# Binder side chains against ribosome-binding factor A, one design at a time

The target is ribosome-binding factor A from Patescibacteria group.

Target sequence: MPRKIEQLNDQLREELANLIVKEINLENGLITVSYVDCSPDLKYAKIAVSVLPEKYAGTALKNLRRHASLFSNILRSRLKIRQIPKFNWTLDTTESKAAEIEEMIKQIKEEEGEGL

Starting binder, the first baseline: DEEEEEEERKEYEKLMRLVIKVFKILPKLSDDELRKYMKILRKILRSIKKKGHSSKSFRILIQLIEQLINRLRRKLQ

A model of the two together, with the target as the first chain:
């Protein structure tokens, strides 16, 4: 039975998030997968990520791109599909969650004088 | 519906602040503190999953918590 593209988007989001936890070692940043958007022909997938703190986004994207072949190989085995979309890693700057998180970081820094 | 959304937002913000604070102090944590925070974070993760939160916000929070637990574990080793 053919899989809906939305189901594949959700599945890839979950699998890539798990692979990031296991395979990416970014000392100063945390990476989250915001959404996956596969092309209709399943040849390409936009992978939108957020990086905390945002200033490490460049380093994070470079690291993710270096792992593309590893991730594709693992996912091909796990998902038992012949074609894994080619990943286009992008920074999710259109989502207000990044702005909220950066504001929380600022507030916590201001609280450092109170014994944090 | 509105009341439920507001409670969920308050919970998200409280947990996200905890994650940010733990991540910031991670380099300074002793082994005992690392173990303590891992236990706390695992309990929080189980609670979020049991409640069935499926919003984009909680999916992001889950990813951050899982990442942080792994960082704490690696530092213990």
């Amino acid at each position: 039975m053919p899989r809906k593209i939305e189901q594949l988007n959700d599945q890839l989001r979950e699998e890539l998030a798990n692979l990031i936890v296991k395979e990416i070692n970014l000392e100063n940043g945390l990476i989250t997968v915001s959404y996956v958007d596969c092309s209709p022909d399943l040849k390409y997938a936009k992978i939108a990520v957020s990086v905390l703190p945002e200033k490490y986004a460049g380093t994070a994207l470079k690291n993710l791109r270096r792992h593309a072949s590893l991730f594709s190989n693992i996912l091909r085995s796990r998902l038992k599909i012949r074609q894994i979309p080619k990943f286009n890693w992008t920074l999710d700057t259109t989502e207000s969650k990044a702005a909220e998180i950066e504001e929380m970081i600022k507030q916590i820094k201001e609280e450092e004088g109170e014994g944090l | 519906d509105e009341e439920e959304e507001e409670e969920e937002r308050k919970e998200y913000e409280k947990l996200m602040r905890l994650v940010i604070k733990v991540f910031k102090i991670l380099p300074k944590l002793s082994d005992d503190e690392l173990r303590k925070y891992m236990k706390i974070l695992r309990k929080i993760l189980r609670s979020i999953k049991k409640k069935g939160h499926s919003s984009k916000s909680f999916r992001i929070l889950i990813q951050l918590i899982e990442q942080l637990i792994n960082r704490l574990r690696r530092k213990l080793q």

Nothing here was measured: the structures are modelled, and each design is judged by how a structure prediction model scores its interface, not by an assay.

## Phe23Tyr/Arg71His

The predicted affinity conferred by Phe23Tyr/Arg71His trailed that of the baseline by a wide margin. Phe23, on the binder's first helix, had packed against target Asn28, Gly29 and Leu30; Tyr23 kept only Leu30. On the third helix, Arg71 had hydrogen-bonded to the backbone of target Leu26 and Gly29, whereas His71 made only slight contact with Asn25 and Leu26. Histidine's shorter side chain probably could not replace arginine's reach, though the two replacements were not separated. The baseline stayed as it was.

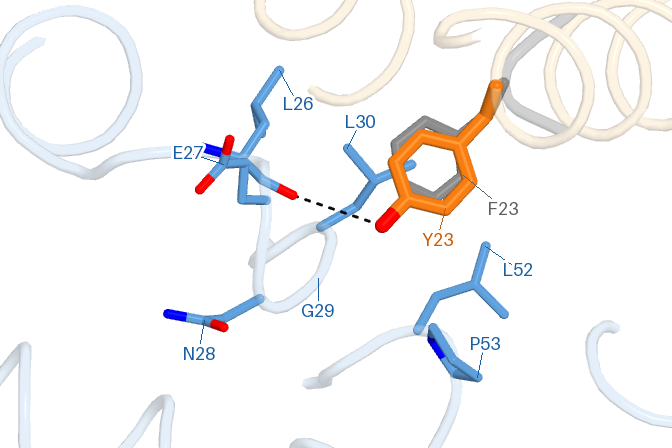
Phe23Tyr on the binder, with the old side chain in gray, the new one in orange and target residues including Asn28, Gly29 and Leu30 in blue. Each close-up shows one of several predicted models, with close polar atoms joined by dashes; some don't hold up in repeat predictions, and the text doesn't count them.

## Lys21Phe/Gln67Met/Arg74Ala

As long as Lys21Phe/Gln67Met/Arg74Ala was included, the binder was predicted to underperform the baseline badly. In the baseline, Lys21 packed on target Ile108 and Leu116 and paired with Glu111. Gln67 packed on Val21, Leu30 and Ile31 and hydrogen-bonded to the backbone of Ile31, while Arg74 did the same to the backbone of Lys22. The model could not place the variant reliably, so its new contacts are unknown. All three replacements removed polar or charged groups, a plausible shared cost. The baseline was kept.

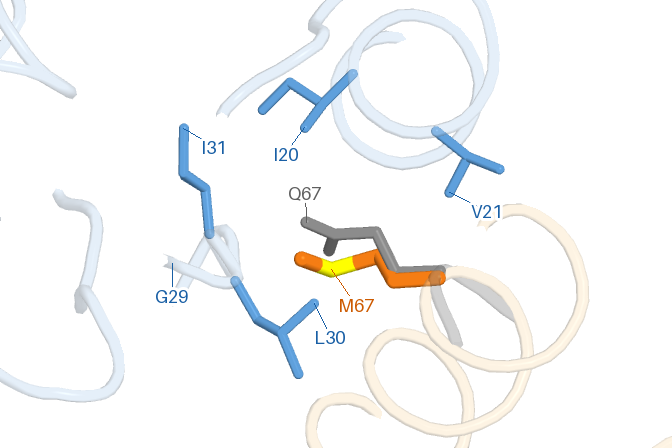
Gln67Met, with the variant laid onto the earlier design's pose, near target Val21, Leu30 and Ile31.

## Ile20Leu/Arg71Lys

The Ile20Leu/Arg71Lys variant's predicted affinity for the target increased, and it became the new baseline. On helix 1, Ile20 had packed on target Met104, Ile105 and Ile108; Leu20 kept these and added Ile101. On helix 3, Lys71 preserved Arg71's hydrogen bonds to the backbone of Leu26 and Gly29 and also packed on Leu30. The likely benefit was extra greasy contact without losing the polar anchor, but the two replacements came together.

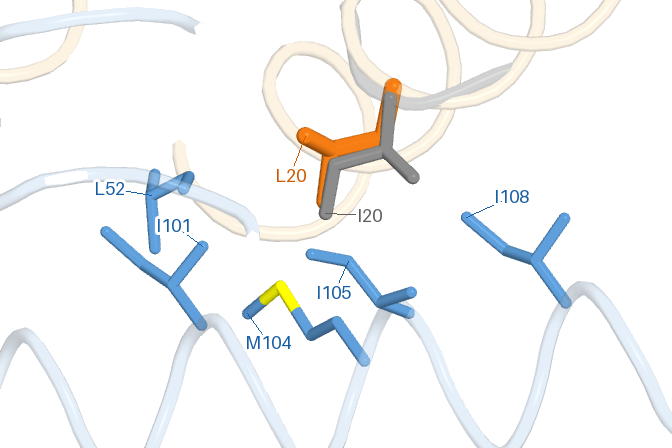
Ile20Leu beside target Ile101, Met104, Ile105 and Ile108.

## Phe23Trp/Lys56Arg

Phe23Trp/Lys56Arg was predicted to render the binder less potent at binding the target than the baseline. Trp23 gave up Phe23's contact with target Asn28, kept Gly29 and Leu30, and gained Leu52 and Pro53. Arg56, on helix 3, kept the packing and salt bridge that Lys56 had made with target Glu95. These contacts do not explain the decline; tryptophan's bulk may have carried a cost they do not show. Neither replacement was carried forward.

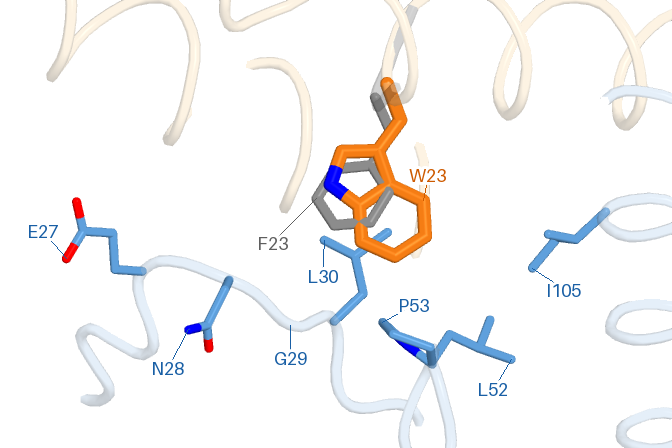
Phe23Trp among target Asn28, Gly29, Leu30, Leu52 and Pro53.

## Leu20Met/Lys71Leu

The predicted affinity conferred by Leu20Met/Lys71Leu fell far short of the baseline's. Leu20 had packed on target Ile101, Met104, Ile105 and Ile108, and Lys71 had hydrogen-bonded to the backbone of Leu26 and Gly29. The variant's pose was too uncertain to read new contacts from. Leucine's side chain cannot form the hydrogen bonds lysine made, which may account for part of the drop; the share due to Met20 is unknown. The baseline kept Leu20 and Lys71.

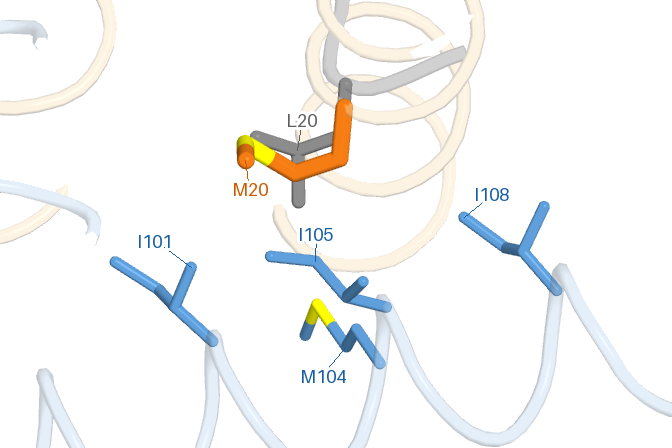
Leu20Met near target Ile101, Met104, Ile105 and Ile108.

## Glu13Asp/Glu66Ala

As long as Glu13Asp/Glu66Ala was included, the binder was predicted to track the baseline closely. Glu13, on helix 1, had packed on target Met104 while sitting near the like-charged Glu100; the shorter Asp13 only grazed Met104. On helix 3, Glu66 had made slight contact with target Asn18 and Val21, and Ala66 packed on Val21. A small loss and a small gain may have offset each other. The baseline did not change.

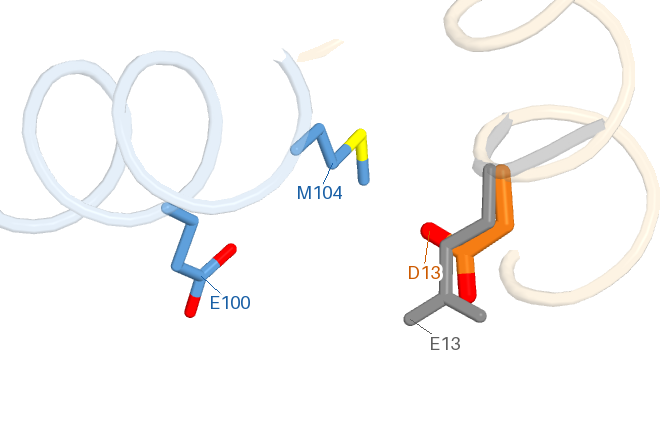
Glu13Asp beside target Glu100 and Met104.

## Met16Lys/Lys21Trp/Lys24Ile

The Met16Lys/Lys21Trp/Lys24Ile variant's predicted affinity for the target decreased. All three positions lie on helix 1. Met16 had packed on target Ile101 and Met104, but Lys16 kept only Met104. Trp21 held Ile108 and added Glu112 and Leu116. Ile24 exchanged Lys24's packing and salt bridge with Glu112 for contact with Ile105 and Lys109. Putting a charge where Met16 had met greasy residues was probably unhelpful, though the blame cannot be assigned to one replacement. The baseline stood.

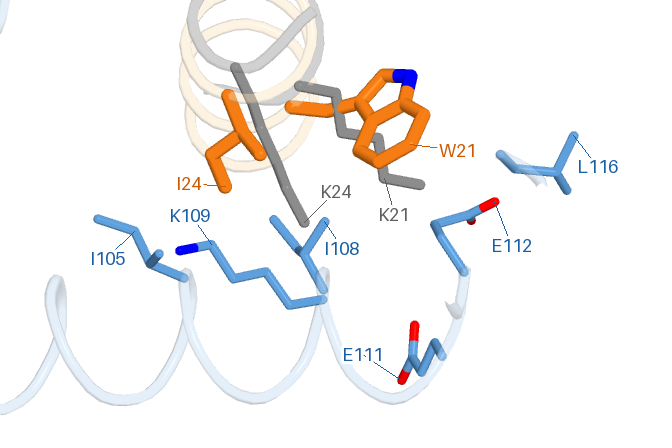
Lys21Trp and Lys24Ile near target Ile105, Ile108, Lys109, Glu112 and Leu116.

## Lys24Leu/Asn70Val

Lys24Leu/Asn70Val was predicted to render the binder more potent at binding the target than the baseline, so both replacements were carried forward. Lys24 had packed on and paired with target Glu112; Leu24 instead packed on Ile105, Ile108 and Lys109. On helix 3, Asn70 had packed on Val21 and hydrogen-bonded to its backbone, while Val70 barely reached Val21. The greasy contacts of Leu24 may have outweighed the polar losses. Lys21 also gained a salt bridge with Glu112.

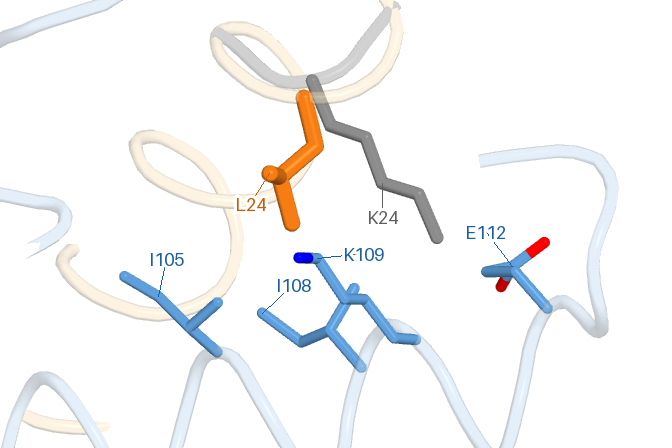
Lys24Leu beside target Ile105, Ile108, Lys109 and Glu112.

## Glu13Lys/Arg17Phe/Arg59Leu

The predicted affinity conferred by Glu13Lys/Arg17Phe/Arg59Leu equalled that of the baseline, near enough. Lys13 formed a salt bridge with target Glu100 and packed on Met104, which Glu13 had only brushed. Phe17 replaced Arg17's hydrogen bond to Gln107 with packing on Gln107 and Ile108. Leu59, on helix 3, lost most of Arg59's contact with the like-charged target Arg13. Gains and losses may have balanced. None of the three was adopted here.

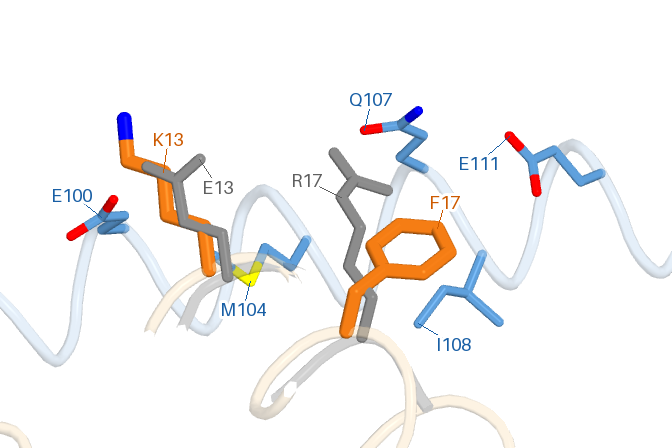
Glu13Lys and Arg17Phe near target Glu100, Met104, Gln107 and Ile108.

## Glu13Lys/Ile60Met/Leu64Met

As long as Glu13Lys/Ile60Met/Leu64Met was included, the binder was predicted to outbind the baseline, and this design took its place. Lys13 again paired with target Glu100 and packed on Met104. On helix 3, Met60 moved from Ile60's contact with Lys97 to Thr32, Leu52 and Ile101. Met64 kept Leu64's packing on Leu30 and Leu52 but lost Thr32. Opposite charges at Lys13 and Glu100 plausibly helped, as did Met60's greasy contacts, but no variant isolated either.

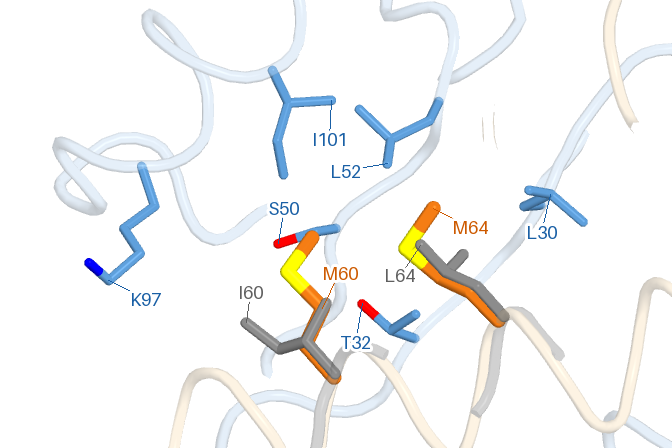
Ile60Met and Leu64Met among target Leu30, Thr32, Leu52, Lys97 and Ile101.

## Arg59Asn/Glu66Lys

The Arg59Asn/Glu66Lys variant's predicted affinity for the target was essentially maintained. Arg59 had packed on target Arg13 despite their like charges, and Asn59 barely touched it. Lys66 packed on Val21 just as Glu66 had. Losing a contact between two positive charges may have cost little. The baseline was retained.

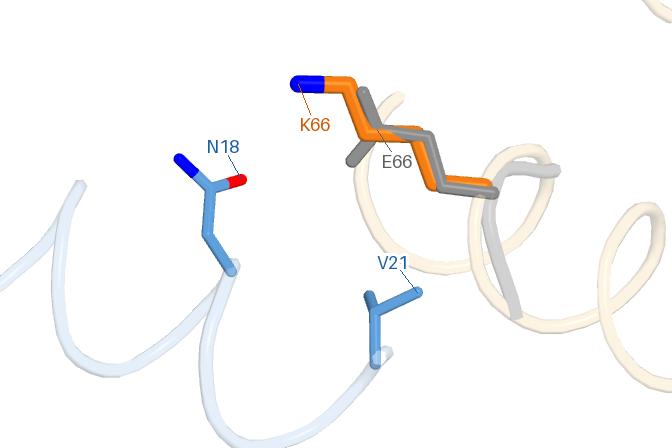
Glu66Lys beside target Asn18 and Val21.

## Arg17Lys/Ile25Leu/Glu66Lys

Arg17Lys/Ile25Leu/Glu66Lys was predicted to render the binder about as potent at binding the target as the baseline. Lys17 kept Arg17's packing on target Ile108 and salt bridge with Glu111, and added a hydrogen bond to Gln107. Leu25, on helix 1, packed on Leu116 rather than Glu112, and Lys66 stayed on Val21. Each replacement was similar in size or held its main contact, which fits the small effect. The baseline remained in place.

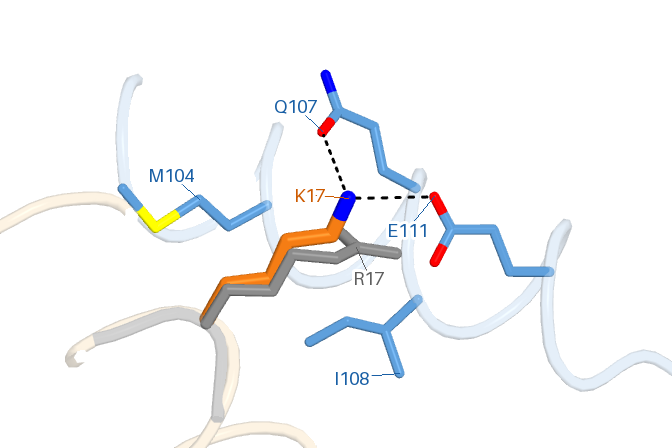
Arg17Lys near target Met104, Gln107, Ile108 and Glu111.

## Met16Asn/Val70Ile/Arg74Phe

The predicted affinity conferred by Met16Asn/Val70Ile/Arg74Phe trailed that of the baseline by a wide margin. Asn16 lost Met16's contact with target Ile101 and kept Met104. Ile70 packed on Ala17, Asn18 and Val21, more than Val70 had managed. Phe74 packed on Val21 and Lys22, giving up Arg74's hydrogen bond to Asn25. The smaller, polar Asn16 and the loss of Arg74's polar contact are both plausible causes. None of these replacements was kept.

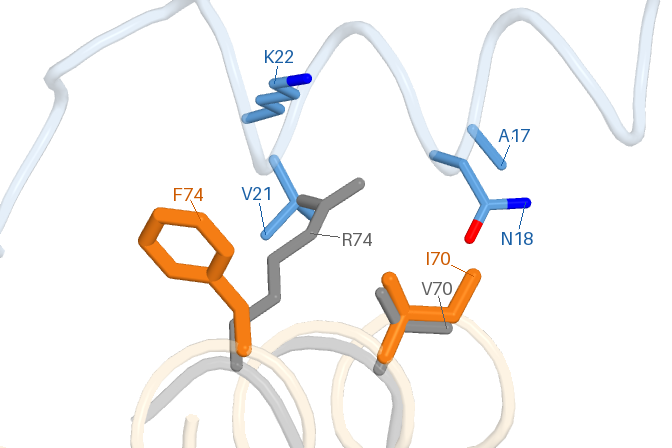
Val70Ile and Arg74Phe near target Ala17, Asn18, Val21 and Lys22, with the old binder laid onto the new pose.

## Leu18Ile/Lys21Arg

As long as Leu18Ile/Lys21Arg was included, the binder was predicted to perform about level with the baseline. Residue 18, on helix 1, had no steady target contact with either side chain. Arg21 kept Lys21's packing on target Ile108 and salt bridge with Glu112, and added one with Glu111. Retaining the positive charge probably explains why so little changed. The baseline was left alone.

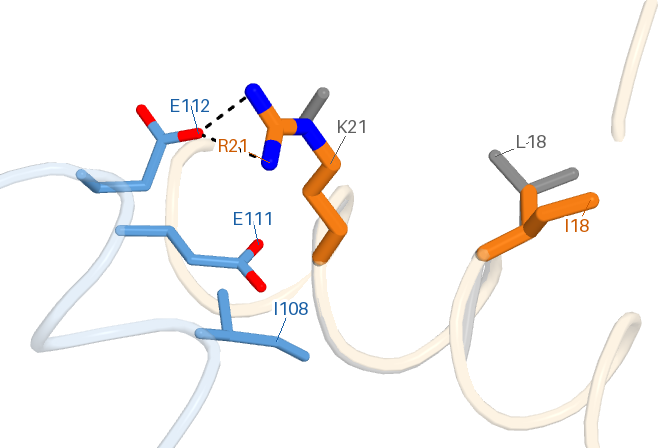
Leu18Ile and Lys21Arg near target Ile108, Glu111 and Glu112.

## Lys21Arg/Asp31Glu

The Lys21Arg/Asp31Glu variant's predicted affinity for the target was roughly maintained. Arg21 reproduced Lys21's contacts with target Ile108 and Glu112. Residue 31, on helix 2, met no target residue steadily before or after. Both replacements preserved charge, consistent with the flat result. The baseline carried on unchanged.

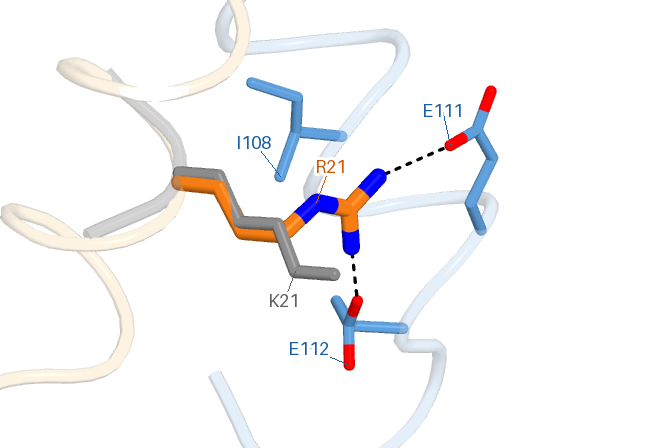
Lys21Arg beside target Ile108, Glu111 and Glu112.

## Arg17Lys/Glu66Lys

Arg17Lys/Glu66Lys was predicted to leave the binder about equal to the baseline in potency at binding the target. This time Lys17 exchanged Arg17's salt bridge with target Glu111 and packing on Ile108 for a hydrogen bond to Gln107 and packing on Met104. Lys66 again packed on Val21. The new contacts at position 17 may have compensated for the old. Neither replacement was adopted.

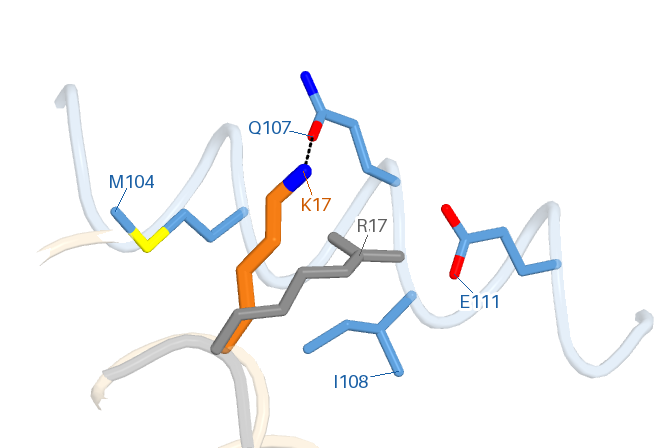
Arg17Lys among target Met104, Gln107, Ile108 and Glu111.

## The best design

The overall best was the Glu13Lys/Ile60Met/Leu64Met design, which also carried Ile20Leu, Arg71Lys, Lys24Leu and Asn70Val. It was predicted to bind far better than the starting binder.

Final binder sequence: DEEEEEEERKEYKKLMRLVLKVFLILPKLSDDELRKYMKILRKILRSIKKKGHSSKSFRMLIQMIEQLIVKLRRKLQ

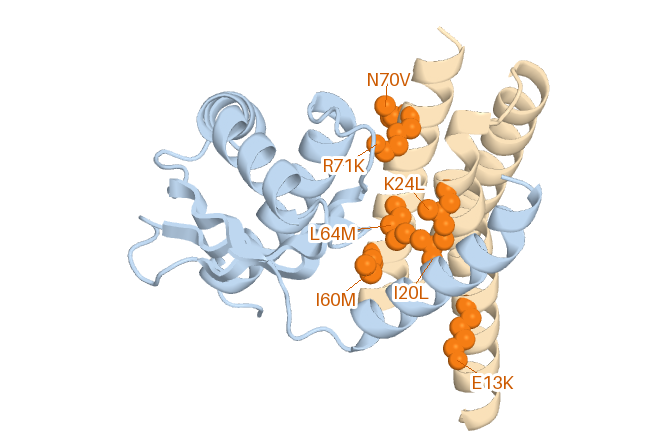
The whole final complex, with the target in pale blue, the binder in pale orange and the side chains that differ from the start as orange spheres.

## What this target wants from a binder

The predictions favor a greasy face on helix 1 against the target's Ile101, Met104, Ile105 and Ile108. Leucine suits positions 20 and 24, and Met16 looks worth keeping: both polar replacements lost Ile101 and came in weaker designs. Phe23 also seems best left alone, since neither tyrosine nor tryptophan appeared in a design that improved.

Around that face, positive charge fits the target's acidic residues. Lys13 can pair with Glu100, and lysine or arginine works at 21. Position 17 is tolerant.

On helix 3, position 71 wants a long side chain that can hydrogen-bond to the backbone of Leu26 and Gly29; lysine did well, while histidine and leucine came in much weaker designs. Gln67 and Arg74 are safer kept, and methionine is favored at 60 and 64. Positions 59 and 66 tolerate change.

Most replacements were tested together, so these are leanings, not proofs. The clearest thing to avoid is giving up a polar anchor at the edge, or a greasy contact at the center, without a replacement that does the same job.